Reading a nanobody interface through its mutations

The surface our nanobody covers is made of two helical stretches, a short loop and the beginning of a strand. It belongs to a large polyvalent protein-associated domain-containing protein from candidate phyla bacteria, and the sequence we use may be just one domain of it. Every structure and binding outcome here is an in silico prediction, with nothing measured.

The target: MTYAKYDELLKKKRTWYKAAQKSFCPILKEDIFFTSKGFRHLLYDGLGHARSRKERMYKVGLLPLVIPVIKSATKIDEYKPPAYSEKLKKMVEFWTLQSVVGKQNTTVTVVLRKIGTGNIHFYSVWKKQDRQKTKKPRD

The starting nanobody: DVQLQESGGGLVQAGGSLRLSCAASGSISSFYVVGWWRQAPGKEREFVARITPEGRTILADSVKGRFTISIDSAENTLALQMNRLKPEDTAVYYCFALDGDLYWGQGTQVTVSS

Predicted structure:
Amino acid sequence: MTYAKYDELLKKKRTWYKAAQKSFCPILKEDIFFTSKGFRHLLYDGLGHARSRKERMYKVGLLPLVIPVIKSATKIDEYKPPAYSEKLKKMVEFWTLQSVVGKQNTTVTVVLRKIGTGNIHFYSVWKKQDRQKTKKPRD
Amino acid sequence: DVQLQESGGGLVQAGGSLRLSCAASGSISSFYVVGWWRQAPGKEREFVARITPEGRTILADSVKGRFTISIDSAENTLALQMNRLKPEDTAVYYCFALDGDLYWGQGTQVTVSS
Repeated sequence: MTYAKYDELLKKKRTWYKAAQKSFCPILKEDIFFTSKGFRHLLYDGLGHARSRKERMYKVGLLPLVIPVIKSATKIDEYKPPAYSEKLKKMVEFWTLQSVVGKQNTTVTVVLRKIGTGNIHFYSVWKKQDRQKTKKPRD
Repeated sequence: DVQLQESGGGLVQAGGSLRLSCAASGSISSFYVVGWWRQAPGKEREFVARITPEGRTILADSVKGRFTISIDSAENTLALQMNRLKPEDTAVYYCFALDGDLYWGQGTQVTVSS
């Protein structure tokens, strides 16, 4: 992919993200906000280093699956109760949601974050994919 | 393929009203969100309003109290009622629909004269 097409794709995904604004999460009974910090985390790691073009493409490519996960999750896969963040100087709380979404029945994990008394916002996404085999045995 | 067709734009005096309409080729209920953005001359496109199929709305602060967004499920159309229009509302208004992709209409011009 040329860098011109890469830049065009990022702009398109940023516009998609801004158009989404928020999504209601039934399992939390709360709105989940798509904030600038959430989009930035797709492009930069927690230390502020730019992610590679390949990693950015992977992350932004999953954005269309984030809303289906938020809408369809029936349980909280992991909950991290409020803990003080030295970096943010505030209490921070996390939820991890996981659901099978999309036409390929992809297992997608979405991390949500709350900073202080703020709104719950989208923080991170990845897919649970094993090109060689299924990660978990079936019960 | 999703196609969106706006109508209802035009010239109106400040303080007046316009109602924009957007017809969608696909069912509006199949999208995550539908709504409106606008672009004034020399500016970046900006968010105006959006609504989910379930009726949950967001409006930009600049239009709250003046604009109302709605879906007519029977007609499969999206509407934007614009009241107390100001010259600052002059822009091309774009209908949008969001699912895995983002779809735009062709735009309809709204011009508010002082």

Residues are numbered sequentially along each chain, without an antibody numbering scheme. On the target, one helical stretch runs through T15, W16, A19 and A20, leading into Q21 in the loop and K22 and F24 in the strand. The other carries P64, I67, P68 and K71. All mutations are in the nanobody, and each trial is made on the best design so far, the incumbent, and compared with it.

We begin in CDR2, where R56 rests against the target's F24. Does R to L at position 56 improve predicted binding, or is it a liability? It's a predicted liability. The variant cannot be placed on the target with confidence, and the starting design stays. Leucine might seem a natural partner for an aromatic ring, but arginine may offer reach or a cation–π attraction that leucine cannot.

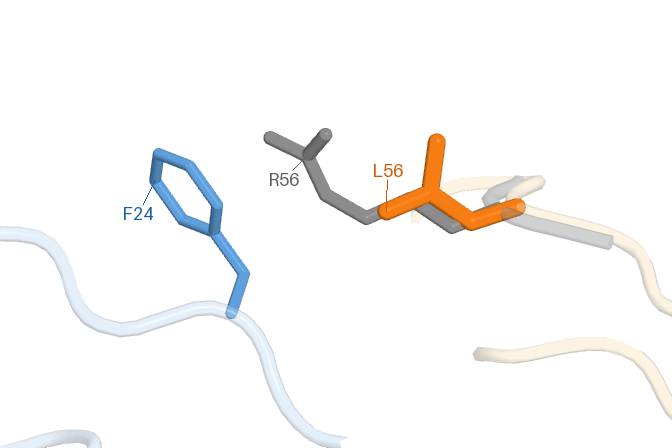
R to L at position 56 beside target F24, with the old side chain in gray, the new one in orange and target residues in blue. Only one of the repeated predictions is pictured each time, with dashes for its possible hydrogen bonds; the text counts only contacts that most of the models share.

Now take two mutations, Y to F at position 32 in CDR1 and L to V at position 102 in CDR3. Y32 lies against target W16, I67 and P68 and hydrogen-bonds to the backbone of P64, while L102 contacts target T15 and W16. Is predicted binding increased, decreased or unchanged? Greatly decreased, with no reliable binding geometry. One mutation removes a hydroxyl and the other shortens a hydrophobic side chain, and either could be responsible.

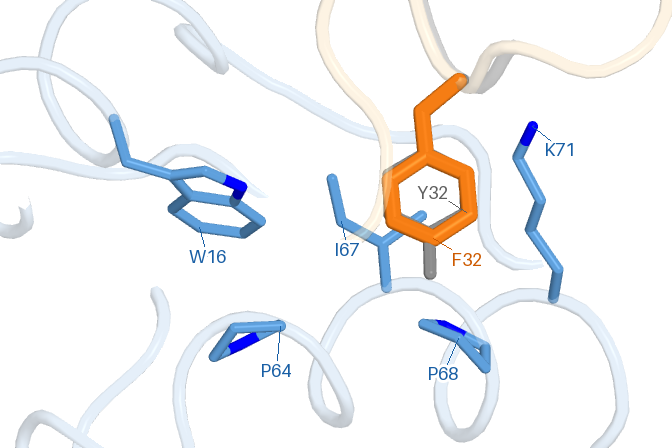
Y to F at position 32, with target W16, P64, I67, P68 and K71.

In CDR3, D99 hydrogen-bonds to target W16 through its own backbone. With D to M at position 99, which way does predicted binding move, if at all? Upward, and this variant becomes the incumbent. M99 makes the same backbone bond and nothing new, so the contacts don't explain the gain. Perhaps it helps to remove a negative charge near a largely nonpolar patch.

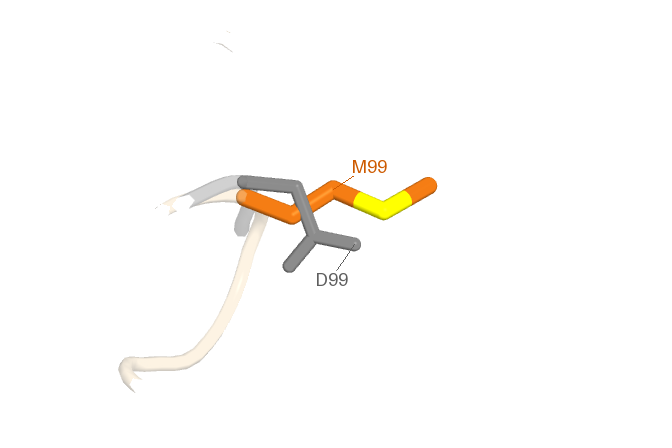
D to M at position 99, with no target residue close enough to be drawn.

Back in CDR2, I58 leans on the target's Q21 and K22. Does I to D at position 58 make a stronger predicted binder than the incumbent? Yes, much stronger, and the mutation is carried forward alongside M99. D58 forms a salt bridge with K22, and the backbone of the nanobody's Y32 gains a hydrogen bond to target K71. A carboxylate can pair with lysine's charged tip, which probably suits this spot better than hydrophobic contact does.

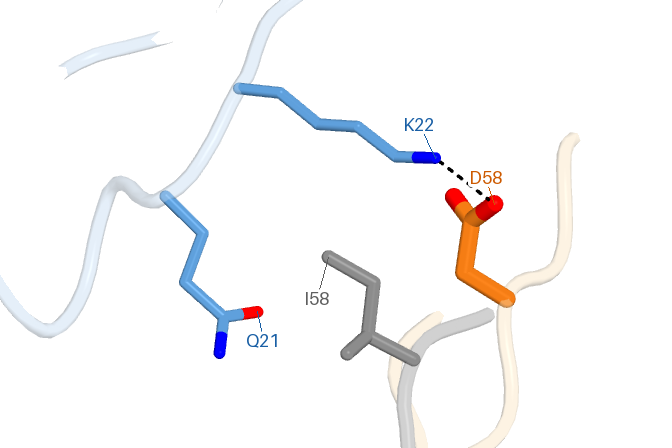
I to D at position 58, with target Q21 and K22.

Y32 thus has hydrogen bonds to target P64 and K71 as well as its contacts with W16, I67 and P68. Is a variant with Y to W at position 32 predicted to bind worse than the incumbent? Yes, far worse. W32 lies against W16, P64, I67 and P68 but makes neither hydrogen bond, and M99 loses its bond to W16 too. The larger ring seems to keep the packing at the expense of the polar fit.

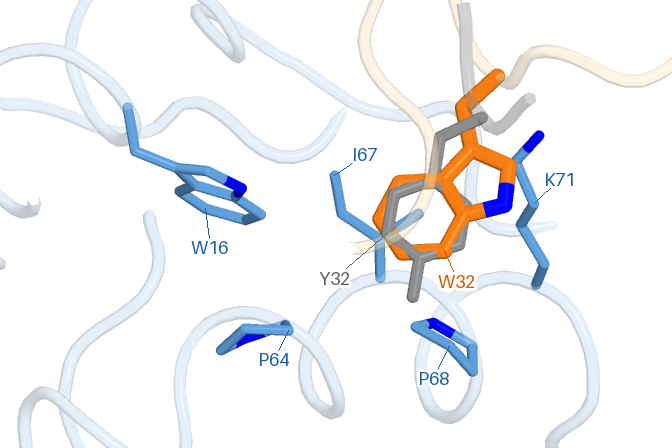
Y to W at position 32, with target W16, P64, I67, P68 and K71.

In the incumbent, E54 of CDR2 forms a salt bridge with target K71, and M99 has its backbone bond to W16. Do E to W at position 54 and M to F at position 99 together improve predicted binding, or are they a liability? They're predicted to be a severe liability, leaving no trustworthy placement of the nanobody. Losing the charge pair is a plausible cause, but we cannot separate that from the effect of the phenylalanine.

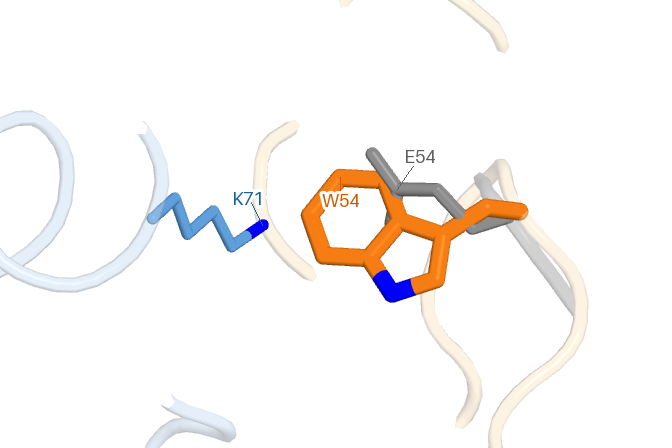
E to W at position 54 near target K71, with the variant laid onto the earlier design's pose.

D101 in CDR3 only grazes the target's W16. How should we classify predicted binding after D to E at position 101: increased, decreased or unchanged? Essentially unchanged, so the incumbent stays. E101 grazes W16 just as lightly. With the charge conserved and so little contact, an extra methylene apparently makes little difference.

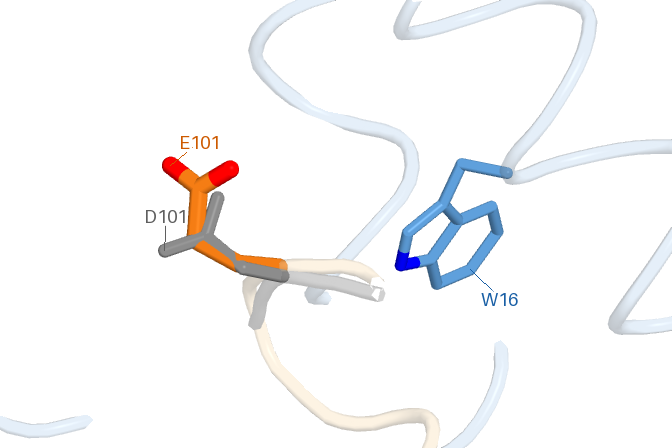
D to E at position 101, with target W16.

Its neighbor G100 brushes target W16 and P64. In which direction, if any, does G to N at position 100 shift predicted binding? In neither, to any real extent, and the glycine stays. N100 makes faint contact with target K13, W16 and P64. There seems to be room for a side chain here, though this polar one finds no firm partner.

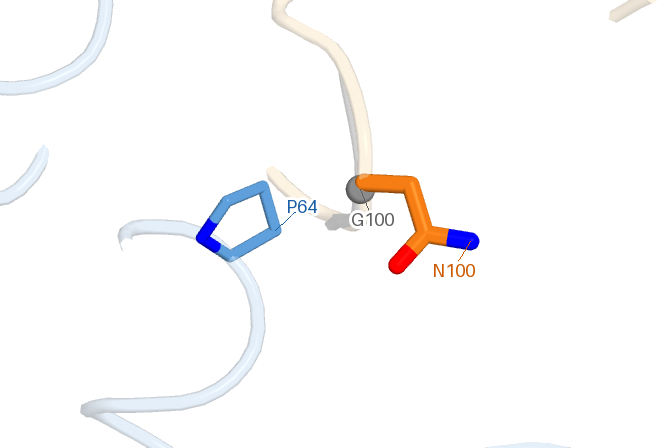
G to N at position 100, with target P64.

Consider E to H at position 54 together with L to I at position 98. E54 pairs with target K71, and L98 in CDR3 sits against target W16, A19 and A20. Is this variant a stronger predicted binder? No, far weaker. H54 has no lasting contact with the target, while I98 keeps leucine's partners. The nanobody's F96 gains contact with A19, and Y32 comes to rest on K71 but loses its W16 contact and both hydrogen bonds. The missing salt bridge and the disturbed tyrosine could each contribute.

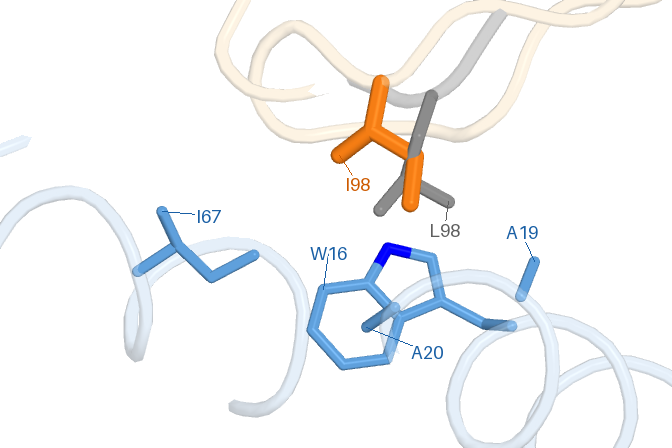
L to I at position 98, with target W16, A19, A20 and I67.

Suppose the only mutation is E to Y at position 54, again replacing the partner of target K71. Is predicted binding worse than the incumbent's? Yes, much worse. Y54 finds no stable contact, and Y32 loses its backbone bond to K71. All three replacements at position 54 remove the negative charge, and this one, made alone, suggests that the salt bridge is an important anchor.

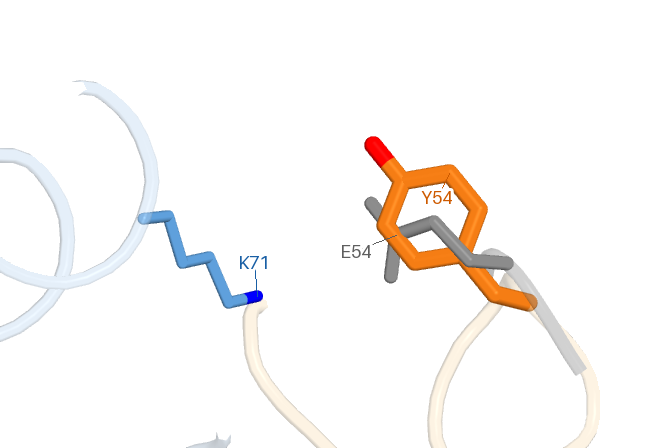
E to Y at position 54, with target K71.

R50 in CDR2 hydrogen-bonds to the backbone of target A20 and K22 and also lies along K22. Does R to Q at position 50 help predicted binding, or is it a liability? It's a large predicted liability and is dropped. Q50 merely skims target A19, A20 and Q21. Glutamine can donate hydrogen bonds, but it probably lacks the length and the spread of donors that let arginine reach both backbone sites.

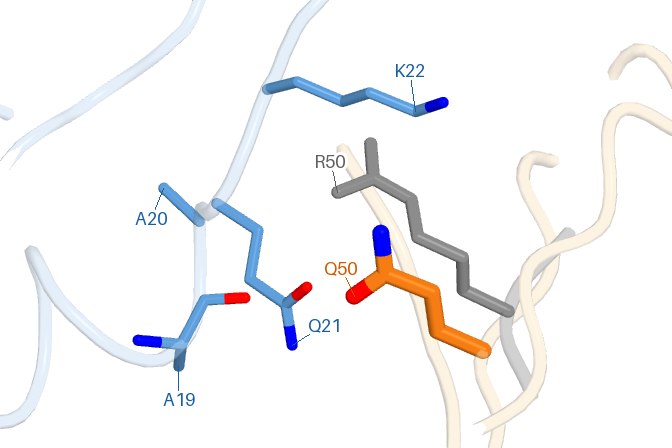
R to Q at position 50, with target A19, A20, Q21 and K22.

We return to M99 and its backbone bond to target W16. With M to L at position 99, is predicted binding increased, decreased or unchanged? About unchanged, and methionine remains. L99 keeps the bond, as we might expect when a contact runs through the main chain and one uncharged side chain replaces another.

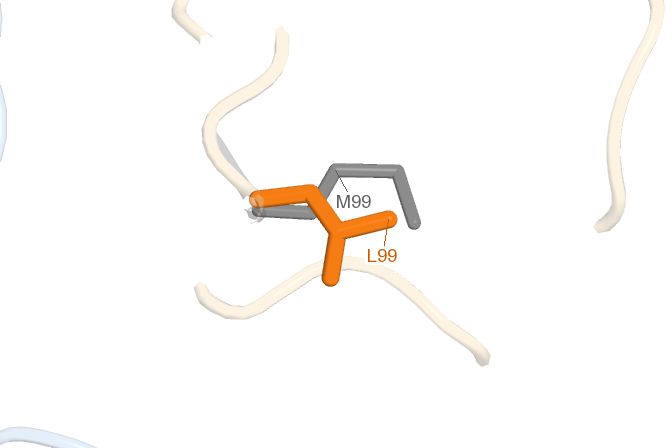
M to L at position 99, with no target residue close enough to be drawn.

What about L to I at position 98 by itself, where leucine meets target W16, A19 and A20: which way, if any, does predicted binding go? Downward, though the loss is smaller than when H54 came with it. I98 touches the same three residues, yet Y32 again trades its W16 contact and both hydrogen bonds for contact with K71. This mutation alone is therefore enough to disturb the tyrosine, perhaps because isoleucine branches closer to the backbone and alters the local packing.

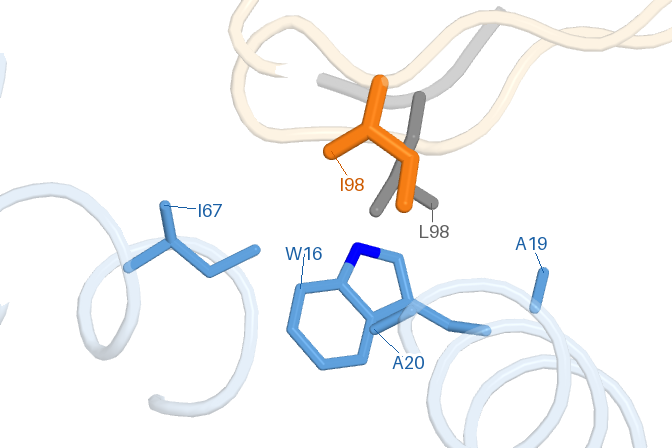
L to I at position 98 as a single mutation, with target W16, A19, A20 and I67.

In the incumbent, L102 covers target T15, W16 and A19. Does L to H at position 102 give a stronger predicted binder? No, a far weaker one, whose position on the target is uncertain. A polar, flat imidazole is probably a poor match for this mostly nonpolar helix face. The earlier variant carrying valine here is consistent with a need for leucine's shape, although it had a second mutation.

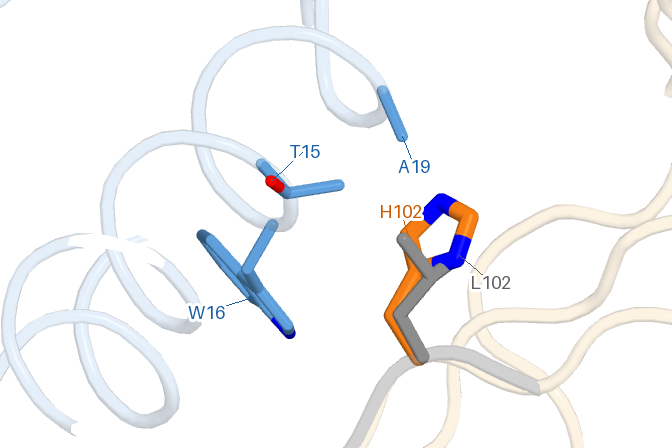
L to H at position 102 near target T15, W16 and A19, with the variant laid onto the earlier design's pose.

Next come M to S at position 99 and G to I at position 100. M99 bonds to target W16 through its backbone, and G100 has only glancing contact with W16 and P64. Is this pair predicted to bind worse than the incumbent? No, better, and both mutations enter the new incumbent. S99 retains the backbone bond, while I100 adds its own to W16 and nestles against P64. Hydrophobic contact that neither glycine nor asparagine supplied may be the reason, but neither mutation is tried alone, so the credit belongs to the pair.

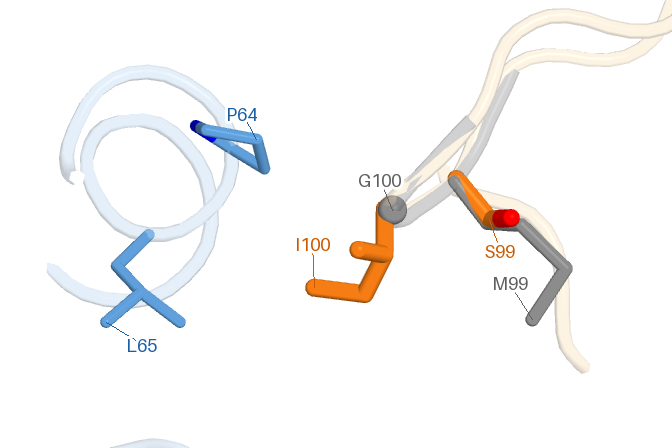
G to I at position 100 and M to S at position 99, with target P64 and L65.

With I100 now engaging target W16 and P64, does P to replace it, that is, I to P at position 100, improve predicted binding, or is it a liability? It's a major predicted liability. P100 keeps both interactions, and the framework's W37 even gains contact with target K18. However, Y32 loses its W16 contact and both hydrogen bonds. Proline's constrained backbone may reshape CDR3 enough to unseat the tyrosine.

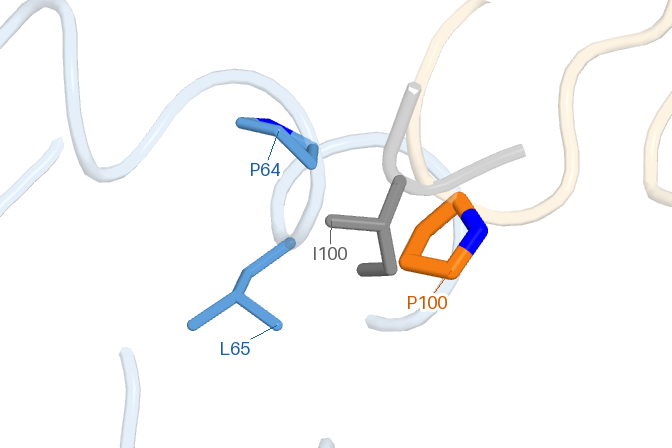
I to P at position 100, with target P64 and L65.

The incumbent's Y32 still touches target W16, I67 and P68 and bonds to P64 and K71. After Y to I at position 32, is predicted binding increased, decreased or unchanged? Sharply decreased, so tyrosine stays. I32 contacts only I67. A short aliphatic side chain apparently cannot span the two helical stretches, and like phenylalanine and tryptophan it has no hydroxyl to offer P64.

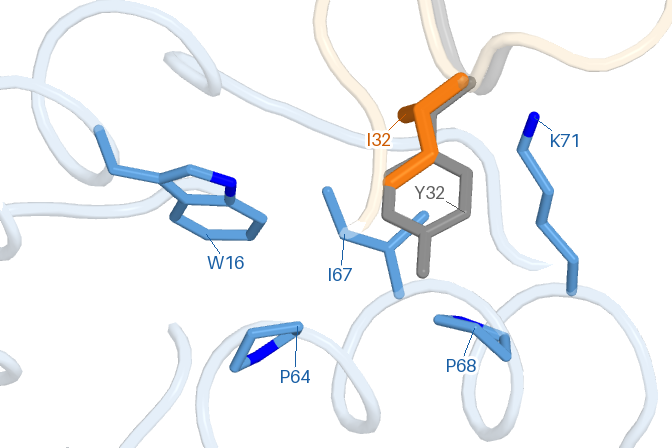
Y to I at position 32, with target W16, P64, I67, P68 and K71.

The best design overall differs from the start by I to D at position 58, D to S at position 99 (by way of M) and G to I at position 100. It is predicted to bind far better than the starting nanobody, and its modelled interface is a confident one.

Its sequence: DVQLQESGGGLVQAGGSLRLSCAASGSISSFYVVGWWRQAPGKEREFVARITPEGRTDLADSVKGRFTISIDSAENTLALQMNRLKPEDTAVYYCFALSIDLYWGQGTQVTVSS

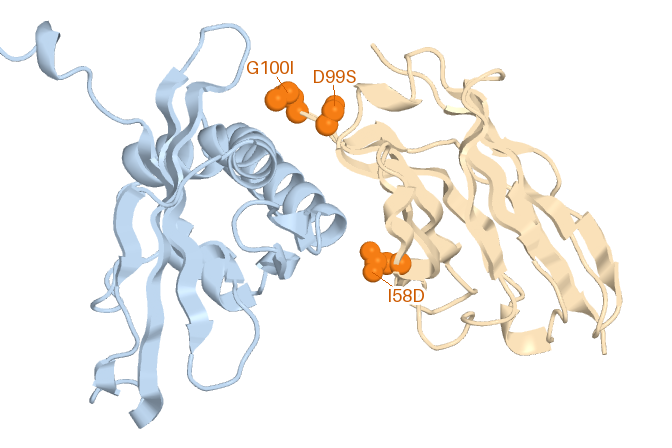
The whole final complex, with the target in pale blue, the nanobody in pale orange and the side chains that differ from the start as orange spheres.

So what does this target want from a binder? The predictions favor tyrosine at position 32, lying across target W16, I67 and P68 and hydrogen-bonded to P64 and K71. They favor an acid facing each of two target lysines, E54 for K71 and D58 for K22. They also favor arginine at position 50, which in the final design bonds to target Q21 and the backbone of A20 and K22, and arginine at position 56 against F24. The framework's F47 contacts target Q21 but is never varied.

In CDR3, the predictions favor leucines at positions 98 and 102 on the helix bearing target W16, and a small uncharged residue at 99 paired with isoleucine at 100, both bonding to W16 through their backbones. Position 99 tolerates some variety, and 101 accepts either acid. The changes they argue against are removing the charge at 54, shortening either arginine, putting histidine at 102 and replacing Y32. They also warn against isoleucine at 98 and proline at 100, which keep their own contacts while costing that tyrosine its hydrogen bonds.